Designing a nanobody against ribosomal protein bL21

Target, large ribosomal subunit protein bL21 from Deinococcus geothermalis: MFAIIQSGGKQYRVQEGDVVRVETLKGEAGDKLELKPILVGGNDTLLGDEAARFTVNAEIVEHGLGKKIYIRKYKSGIQYRRRNGHRQPYTAIRITSIA

Starting nanobody (VHH): EVQLVESGGGLVQAGDSLRLSCTASGRTDSIGTMAWFRQAPGKEREFVSVILIDFRIGDYADSVRGRFSISADSAKNTVYLQMNSLKPEDTAVYYCAVIDLKLLLDMKKVEAVAHWGQGTQVTVSS

In silico complex, binder last:
Amino acid sequence: MFAIIQSGGKQYRVQEGDVVRVETLKGEAGDKLELKPILVGGNDTLLGDEAARFTVNAEIVEHGLGKKIYIRKYKSGIQYRRRNGHRQPYTAIRITSIA
Amino acid sequence: EVQLVESGGGLVQAGDSLRLSCTASGRTDSIGTMAWFRQAPGKEREFVSVILIDFRIGDYADSVRGRFSISADSAKNTVYLQMNSLKPEDTAVYYCAVIDLKLLLDMKKVEAVAHWGQGTQVTVSS
């Protein structure tokens, strides 16, 4: 059984036991979340109101920053590396049940 | 800010096939769910099909299930509706729609639509 949830304008396919990095959410590690799926899949596929009968239970694992991305610049015939990092903030959640 | 362009409508005979296309442009980076609705003369706009574009998972109204097929090219923000075994009852203006689930979780309702296309006429003669 899997579900599709929408968070922060993005859709995620999840199963029980998954750890998923989503757009940042408010809360602290250990906080429990109840999410409504837009789709539940398995033997049958359920959408809309039928999927909304289910709840995707999750727990915040951590808040973090993604990998640093930096831009290499070539200047005056000498290669130099500028470390202007940008890291996307995320919230990691663990899917505890879909029911 | 989001523009939807439908194409592929026309006049056909019962039993024929048509393929509709809809391309989204503008601010498309948040478009995850698109749908087709239709409106026959004197009737309310009704759900035809929906697709979650990145997963290519969709559903259909019972009246078209088994005859119509929805697909998507997520790289081009384009959805297609393949309509086979057309019947006179399929005659309608077909509308492409962007679904915003923040409006309503039931993606099969007109109230869930954030953006409509202009529509394309499909006419099926007996």

The site lies mostly on the target's strands, which present hydrophobic F2, I4, I38 and L39 along with Q6, Q11, Y12, R13 and T45. Loop residues L47 and G48 and helix residue D49 complete it. Numbering runs sequentially along each chain, not by an antibody scheme. All structures and binding effects here come from computation, not measurement. Each step changes the template, the best binder so far.

Step 1. What happens with L to P at position 101, in CDR3? Prediction: computed binding goes up. L101 lay against target Q6 and I38, whereas proline only grazes Q6. Binder L104 takes over that packing, L105 forms a backbone hydrogen bond with target D49, and binder D106 no longer sits near D49's like charge. Proline restricts the backbone and may shape the loop to place its neighbors better. P101 enters the template.

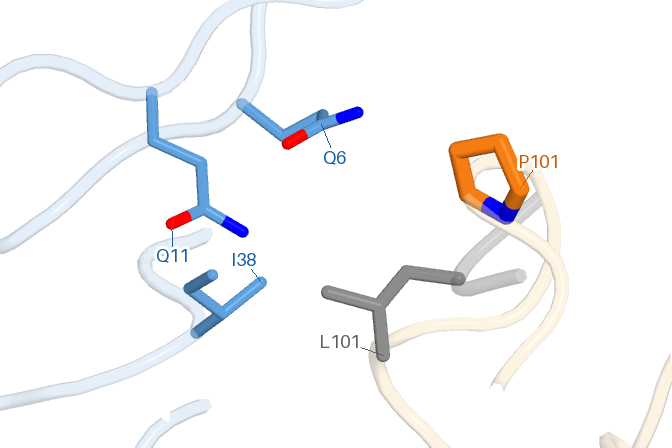
L to P at position 101 beside target Q6, Q11 and I38, with the old side chain gray, the new one orange and target residues blue. Dashes in these pictures mark polar contacts in a single prediction; a bond that most other predictions lack is treated as absent in the text.

Step 2. How does G to S at position 58, in CDR2, fare? Prediction: the effect is strongly negative. G58 only brushes target L47, and with serine the complex cannot be modelled reliably. That slight contact does not explain the result, though the backbone may need glycine's freedom here.

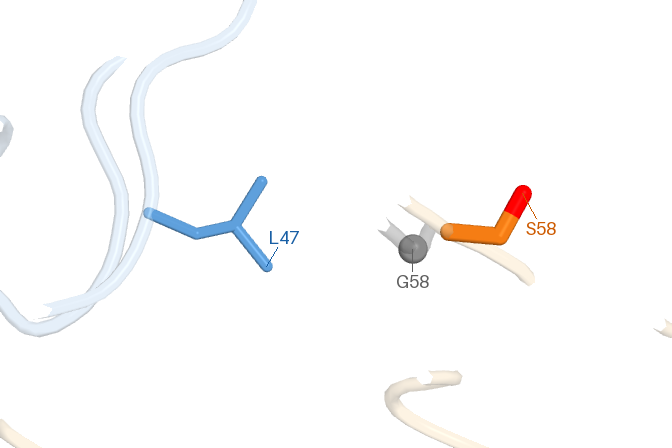
G to S at position 58, with target L47.

Step 3. What about G to K at position 32, in CDR1, with L to H at position 105, in CDR3? Prediction: the pair is computed to be favorable. Lysine rests against target Q11, which glycine hardly reached. Histidine keeps leucine's contacts with target K36, I38, A52 and D49, and adds hydrogen bonding to the backbone of K36 and P37. The binder's P101 backbone also bonds to target Q6. Either change could be responsible, and both are carried forward.

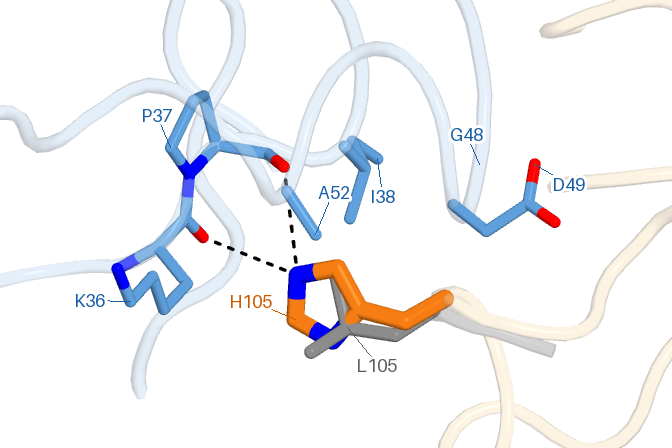
L to H at position 105, with target K36, P37, I38, D49 and A52.

Step 4. What does L to Y at position 104, in CDR3, do? Prediction: this variant is predicted to bind more weakly. Tyrosine lies against target Q6 and I38 just as leucine did, so the larger ring finds no new partner. The contacts give no clear reason for the drop, and the template keeps L104.

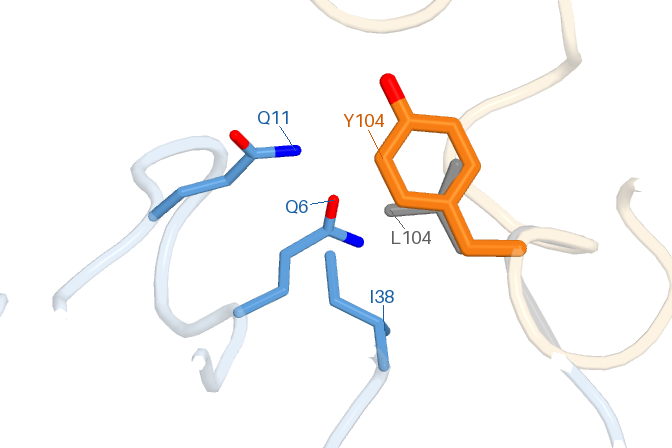
L to Y at position 104, with target Q6, Q11 and I38.

Step 5. Suppose L to F at position 52 and F to V at position 55, in CDR2, come with L to Y at position 104 and M to I at position 107, in CDR3? Prediction: computed binding is improved. F52 retains leucine's contacts with target I4, I38 and L39 and extends to Q11 and L47. The smaller V55 still meets target I4, Q11, Y12 and R13. Y104 now hydrogen-bonds to target Q6, while I107 only skims target L47 and G48, where methionine packed.

The backbones of binder K32, I53 and D54 gain hydrogen bonds to target Q11, and binder D59 loses a like-charge approach to target E50. In exchange, binder I57 leaves target L39 and P101 loses its bond to Q6. Redistributing bulk in CDR2 may let it settle around Q11, but this step cannot credit any single change. All four join the template, including the tyrosine that was unfavorable alone.

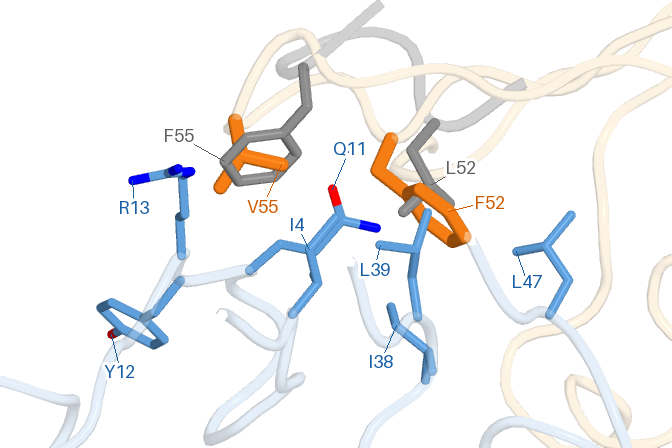
L to F at position 52 and F to V at position 55, with target I4, Q11, R13, I38, L39 and L47.

Step 6. What follows from F to M at position 52 with D to N at position 54, both in CDR2? Prediction: computed binding falls sharply, and no dependable pose emerges. F52 spanned the target's hydrophobic patch, and D54 hydrogen-bonded with target Q11. Flexible methionine may fill the patch less well than a ring, and asparagine removes a charge, but their effects cannot be separated.

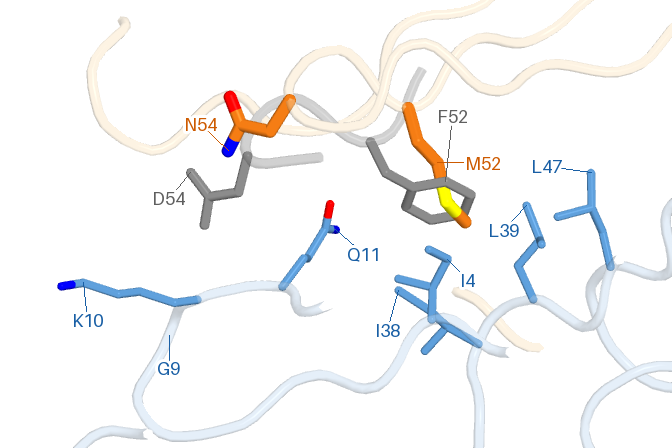
F to M at position 52 and D to N at position 54, with target I4, Q11, I38, L39 and L47.

Step 7. How do I to V at position 57, in CDR2, and P to E at position 101, in CDR3, fare together? Prediction: the effect is negative. Valine stays on target I4 but trades R13 for L39. Glutamate makes a hydrogen bond to target Q6, which proline only grazed. That bond evidently does not offset the cost, perhaps a shorter side chain at 57 or a looser CDR3.

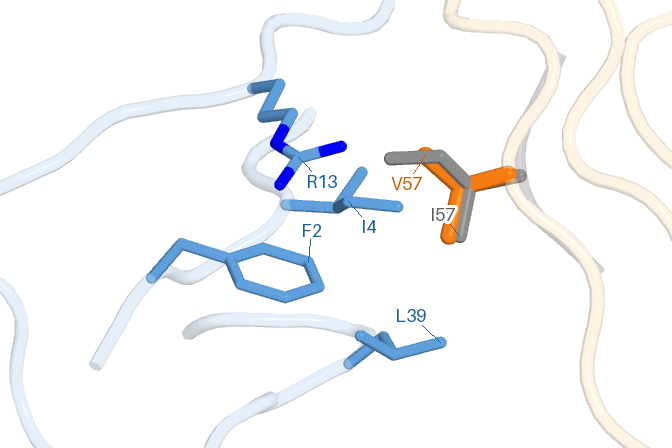
I to V at position 57, with target F2, I4, R13 and L39.

Step 8. What happens with F to H at position 52? Prediction: the change is computed to be highly unfavorable, leaving the binder without a convincing placement. Histidine is aromatic too, but smaller and polar. Its nitrogens would probably find few partners among target I4, I38, L39 and L47.

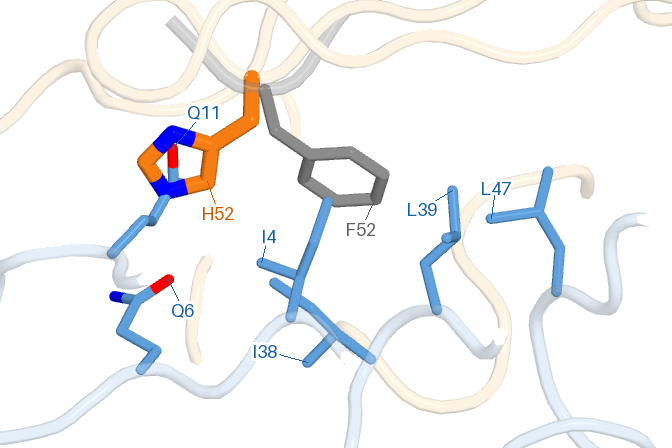
F to H at position 52, laid onto the template's pose, with target I4, Q11, I38, L39 and L47.

Step 9. And V to K at position 50, in CDR2? Prediction: computed binding goes far down, with no trustworthy model of the complex. V50 makes only glancing contact with target L47. A long, charged side chain may be hard to accommodate beside that hydrophobic surface, or may disturb the nanobody itself.

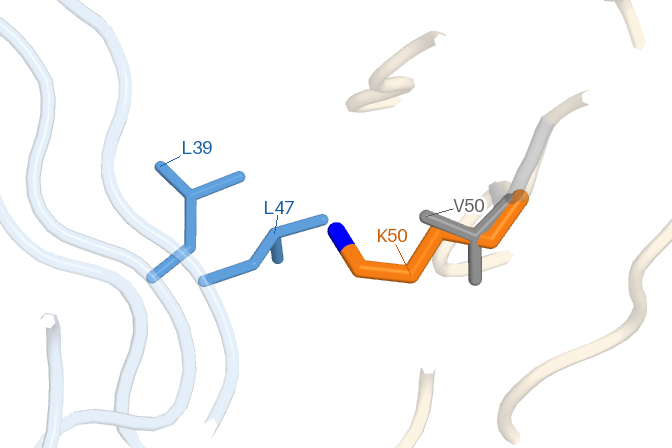
V to K at position 50, laid onto the template's pose, with target L39 and L47.

Step 10. What does F to L at position 52, restoring the starting residue, do? Prediction: the variant is expected to bind much more weakly. Leucine still covers target I4, I38 and L39 but misses Q11 and L47, and binder I57 loses target R13. This isolates one change from step 5 and suggests that, in this template, the ring's reach matters as well as its hydrophobicity.

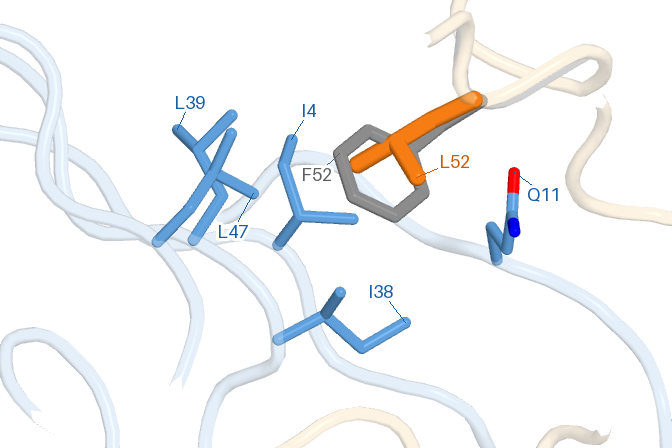
F to L at position 52, with target I4, Q11, I38, L39 and L47.

Step 11. How does V to N at position 55 fare? Prediction: computed binding is greatly reduced. Valine lay against target I4, Q11, Y12 and R13, while asparagine keeps only I4. Binder K32 and I53 lose their backbone bonds to Q11, and F52 loses touch with it too. New hydrogen bonds from binder P101 to target Q6 and from Y104 to Q11 do not compensate. Nonpolar packing here seems to help hold CDR2 against the strand.

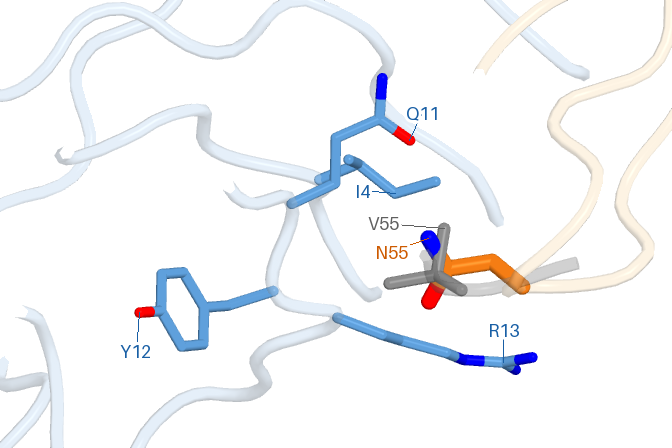
V to N at position 55, with target I4, Q11, Y12 and R13.

Step 12. What about T to N at position 33, in CDR1? Prediction: the effect is large and negative. Both residues hydrogen-bond to target Q11, and binder Y104 now does so as well. Yet Q11 again loses the backbones of binder K32 and I53 and the ring of F52. The longer asparagine may hold Q11 in a position that suits its other partners poorly.

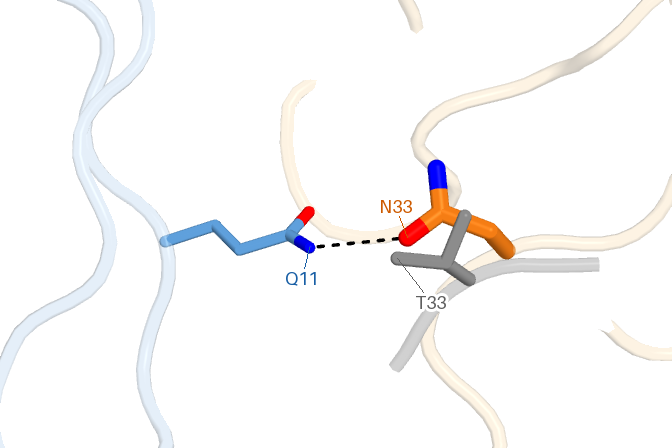
T to N at position 33, with target Q11.

Step 13. What comes of combining F to M at position 52, I to Q at position 53, P to V at position 101 and M in place of I at position 107? Prediction: computed binding drops steeply, and the pose is unresolved. In the template, F52 covers the hydrophobic patch, I53's backbone bonds to target Q11, and P101 and I107 touch the target lightly. Methionine at 52 is shared with step 6, making it a suspect, though neither step tests it alone.

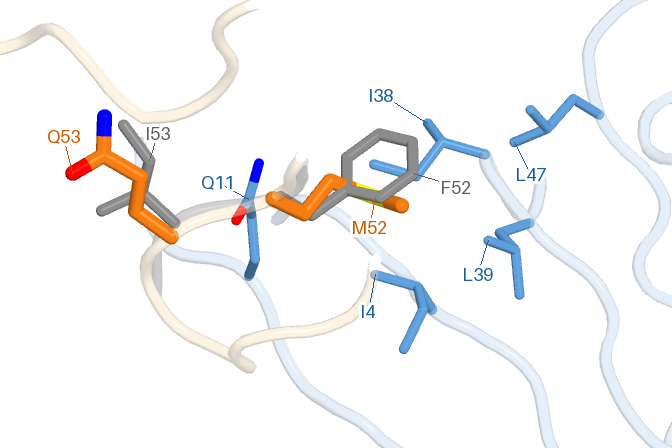
F to M at position 52 and I to Q at position 53, with target I4, Q11, I38, L39 and L47.

Step 14. What does F to I at position 52 do? Prediction: it is computed to be very unfavorable, with no settled binding pose. Isoleucine is hydrophobic but branches close to the backbone. It probably cannot bridge from target Q11 to L47 as the flat ring does.

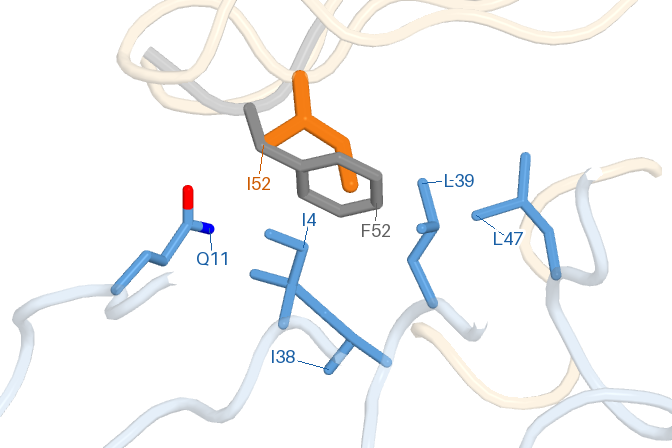
F to I at position 52, with target I4, Q11, I38, L39 and L47.

Step 15. How about D to S at position 54, in CDR2, with H to Y at position 105, in CDR3? Prediction: computed binding is reduced. Serine scarcely reaches target Q11, giving up aspartate's hydrogen bonds. Binder K32 and I53 also lose their bonds to Q11, and V55 leaves target R13. Tyrosine keeps the backbone bond with target D49 and adds packing on K36 and A52. The losses point toward position 54, although the changes are not tested separately.

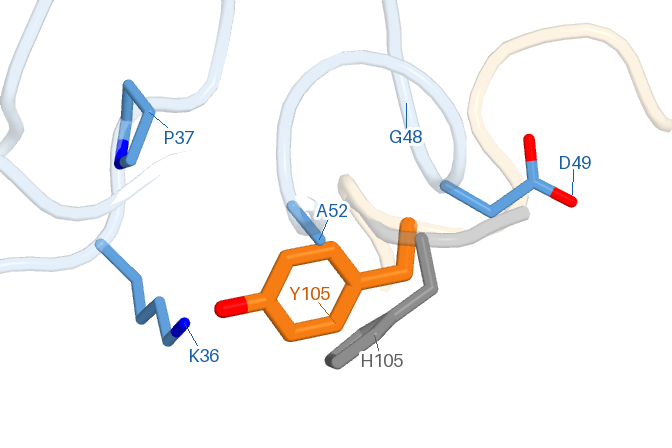
H to Y at position 105, with target K36, P37, D49 and A52.

Step 16. What happens with D to T at position 59, in CDR2? Prediction: computed binding is essentially unchanged. Threonine rests on target T45 and L47 as aspartate did, suggesting that this contact does not need a charge. The template retains D59.

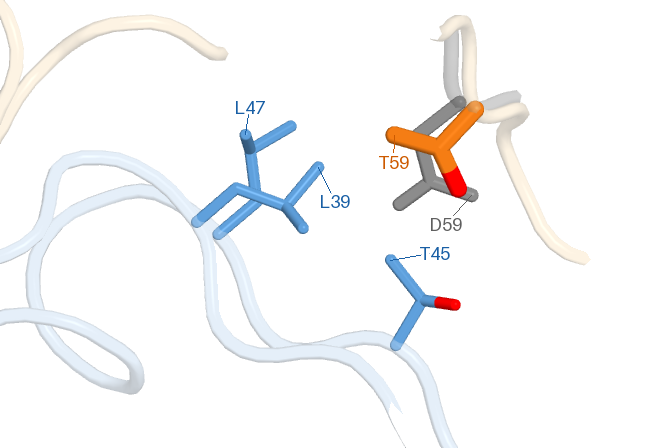
D to T at position 59, with target L39, T45 and L47.

Step 17. What is the effect of T to S at position 33, F to R at position 52, I to V at position 53 and Y to N at position 104? Prediction: it is strongly negative, and no reliable complex forms in the model. T33 and I53 bonded to target Q11, and Y104 to target Q6. Arginine would put a charge on the hydrophobic patch that F52 covered, a plausible cause, but any of the changes may contribute.

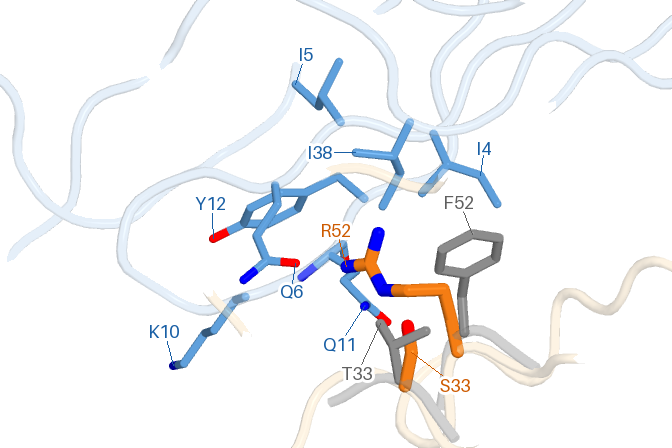
F to R at position 52 and T to S at position 33, laid onto the template's pose, with target I4, Q6, Q11 and I38.

Step 18. How does P to L at position 101, a return to the starting residue, fare? Prediction: computed binding goes down a long way. Leucine reclaims target I38, while binder Y104 loses both its packing on Q6 and I38 and its hydrogen bond to Q6. New contacts from binder H105 to target D49 and from D106 to G48 do not make up for this. As in step 1, proline appears to help by letting residue 104 occupy the surface.

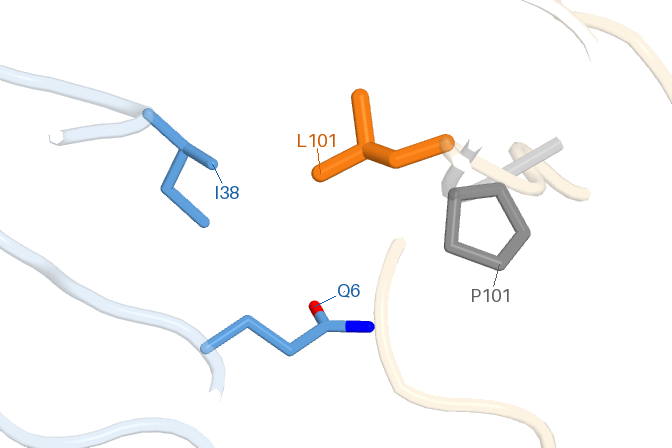
P to L at position 101, with target Q6 and I38.

Step 19. What about I to L at position 57, D to N at position 59, P to V at position 101 and Y to T at position 104? Prediction: this variant is predicted to bind far more weakly. L57 keeps target I4 and swaps R13 for F2 and L39, while N59 keeps L47 and swaps T45 for L39. V101 settles on target Q6 and I38, but T104 has no stable contact, and binder H105 loses its backbone bond with target D49. Binder K32, F47 and D106 gain packing, to no net benefit. The CDR3 shift resembles step 18, though no one change can be blamed.

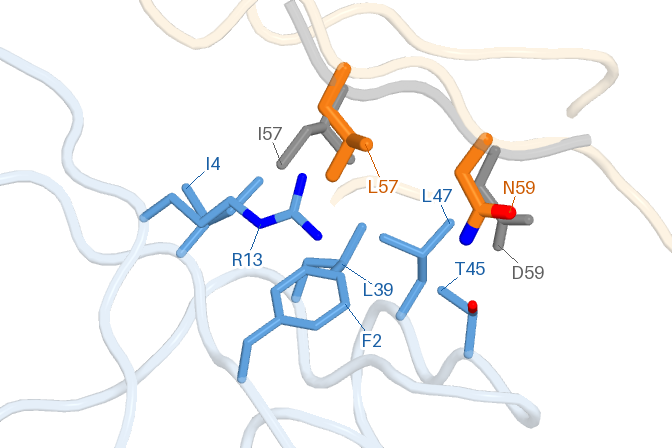
I to L at position 57 and D to N at position 59, with target F2, I4, R13, L39, T45 and L47.

The best design overall comes from step 5 and carries K32, F52, V55, P101, Y104, H105 and I107. It is predicted to bind much more tightly than the starting nanobody, with moderate confidence in its modelled interface.

Final sequence: EVQLVESGGGLVQAGDSLRLSCTASGRTDSIKTMAWFRQAPGKEREFVSVIFIDVRIGDYADSVRGRFSISADSAKNTVYLQMNSLKPEDTAVYYCAVIDPKLYHDIKKVEAVAHWGQGTQVTVSS

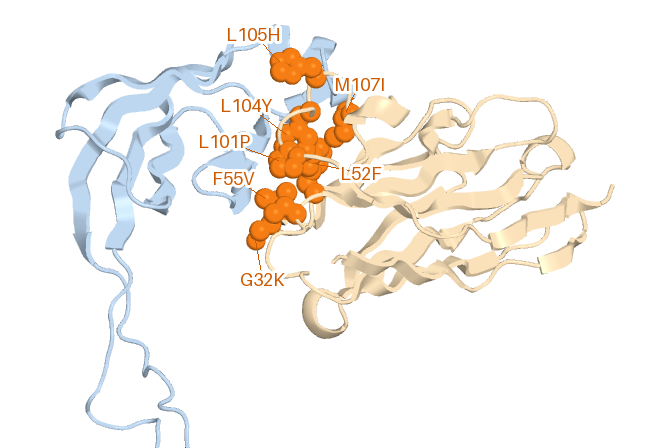
The whole final complex, with the target pale blue, the binder pale orange and side chains that differ from the start as orange spheres.

What does this target want from a binder? The predictions favor phenylalanine at binder position 52, spanning target I4, I38, L39 and L47 and reaching Q11. Leucine, isoleucine and histidine are each much less favorable there. They also favor surrounding target Q11 with hydrogen bonds from T33, D54 and the backbones of K32 and I53, supported by a nonpolar residue such as valine at 55. Asparagine at 33 or 55 disrupts that arrangement.

In CDR3, the predictions favor proline at 101, with residue 104 covering target Q6 and I38 and the backbone of 105 bonded to target D49. Tyrosine at 104 depends on context, appearing to fit where it also bonds to Q6. Position 59 accepts aspartate or threonine, whereas V50 and G58 are best kept despite their light contacts, since lysine and serine respectively are strongly disfavored. Above all, the predictions argue against gaining a local contact at the cost of the network around Q11 or the placement of CDR3.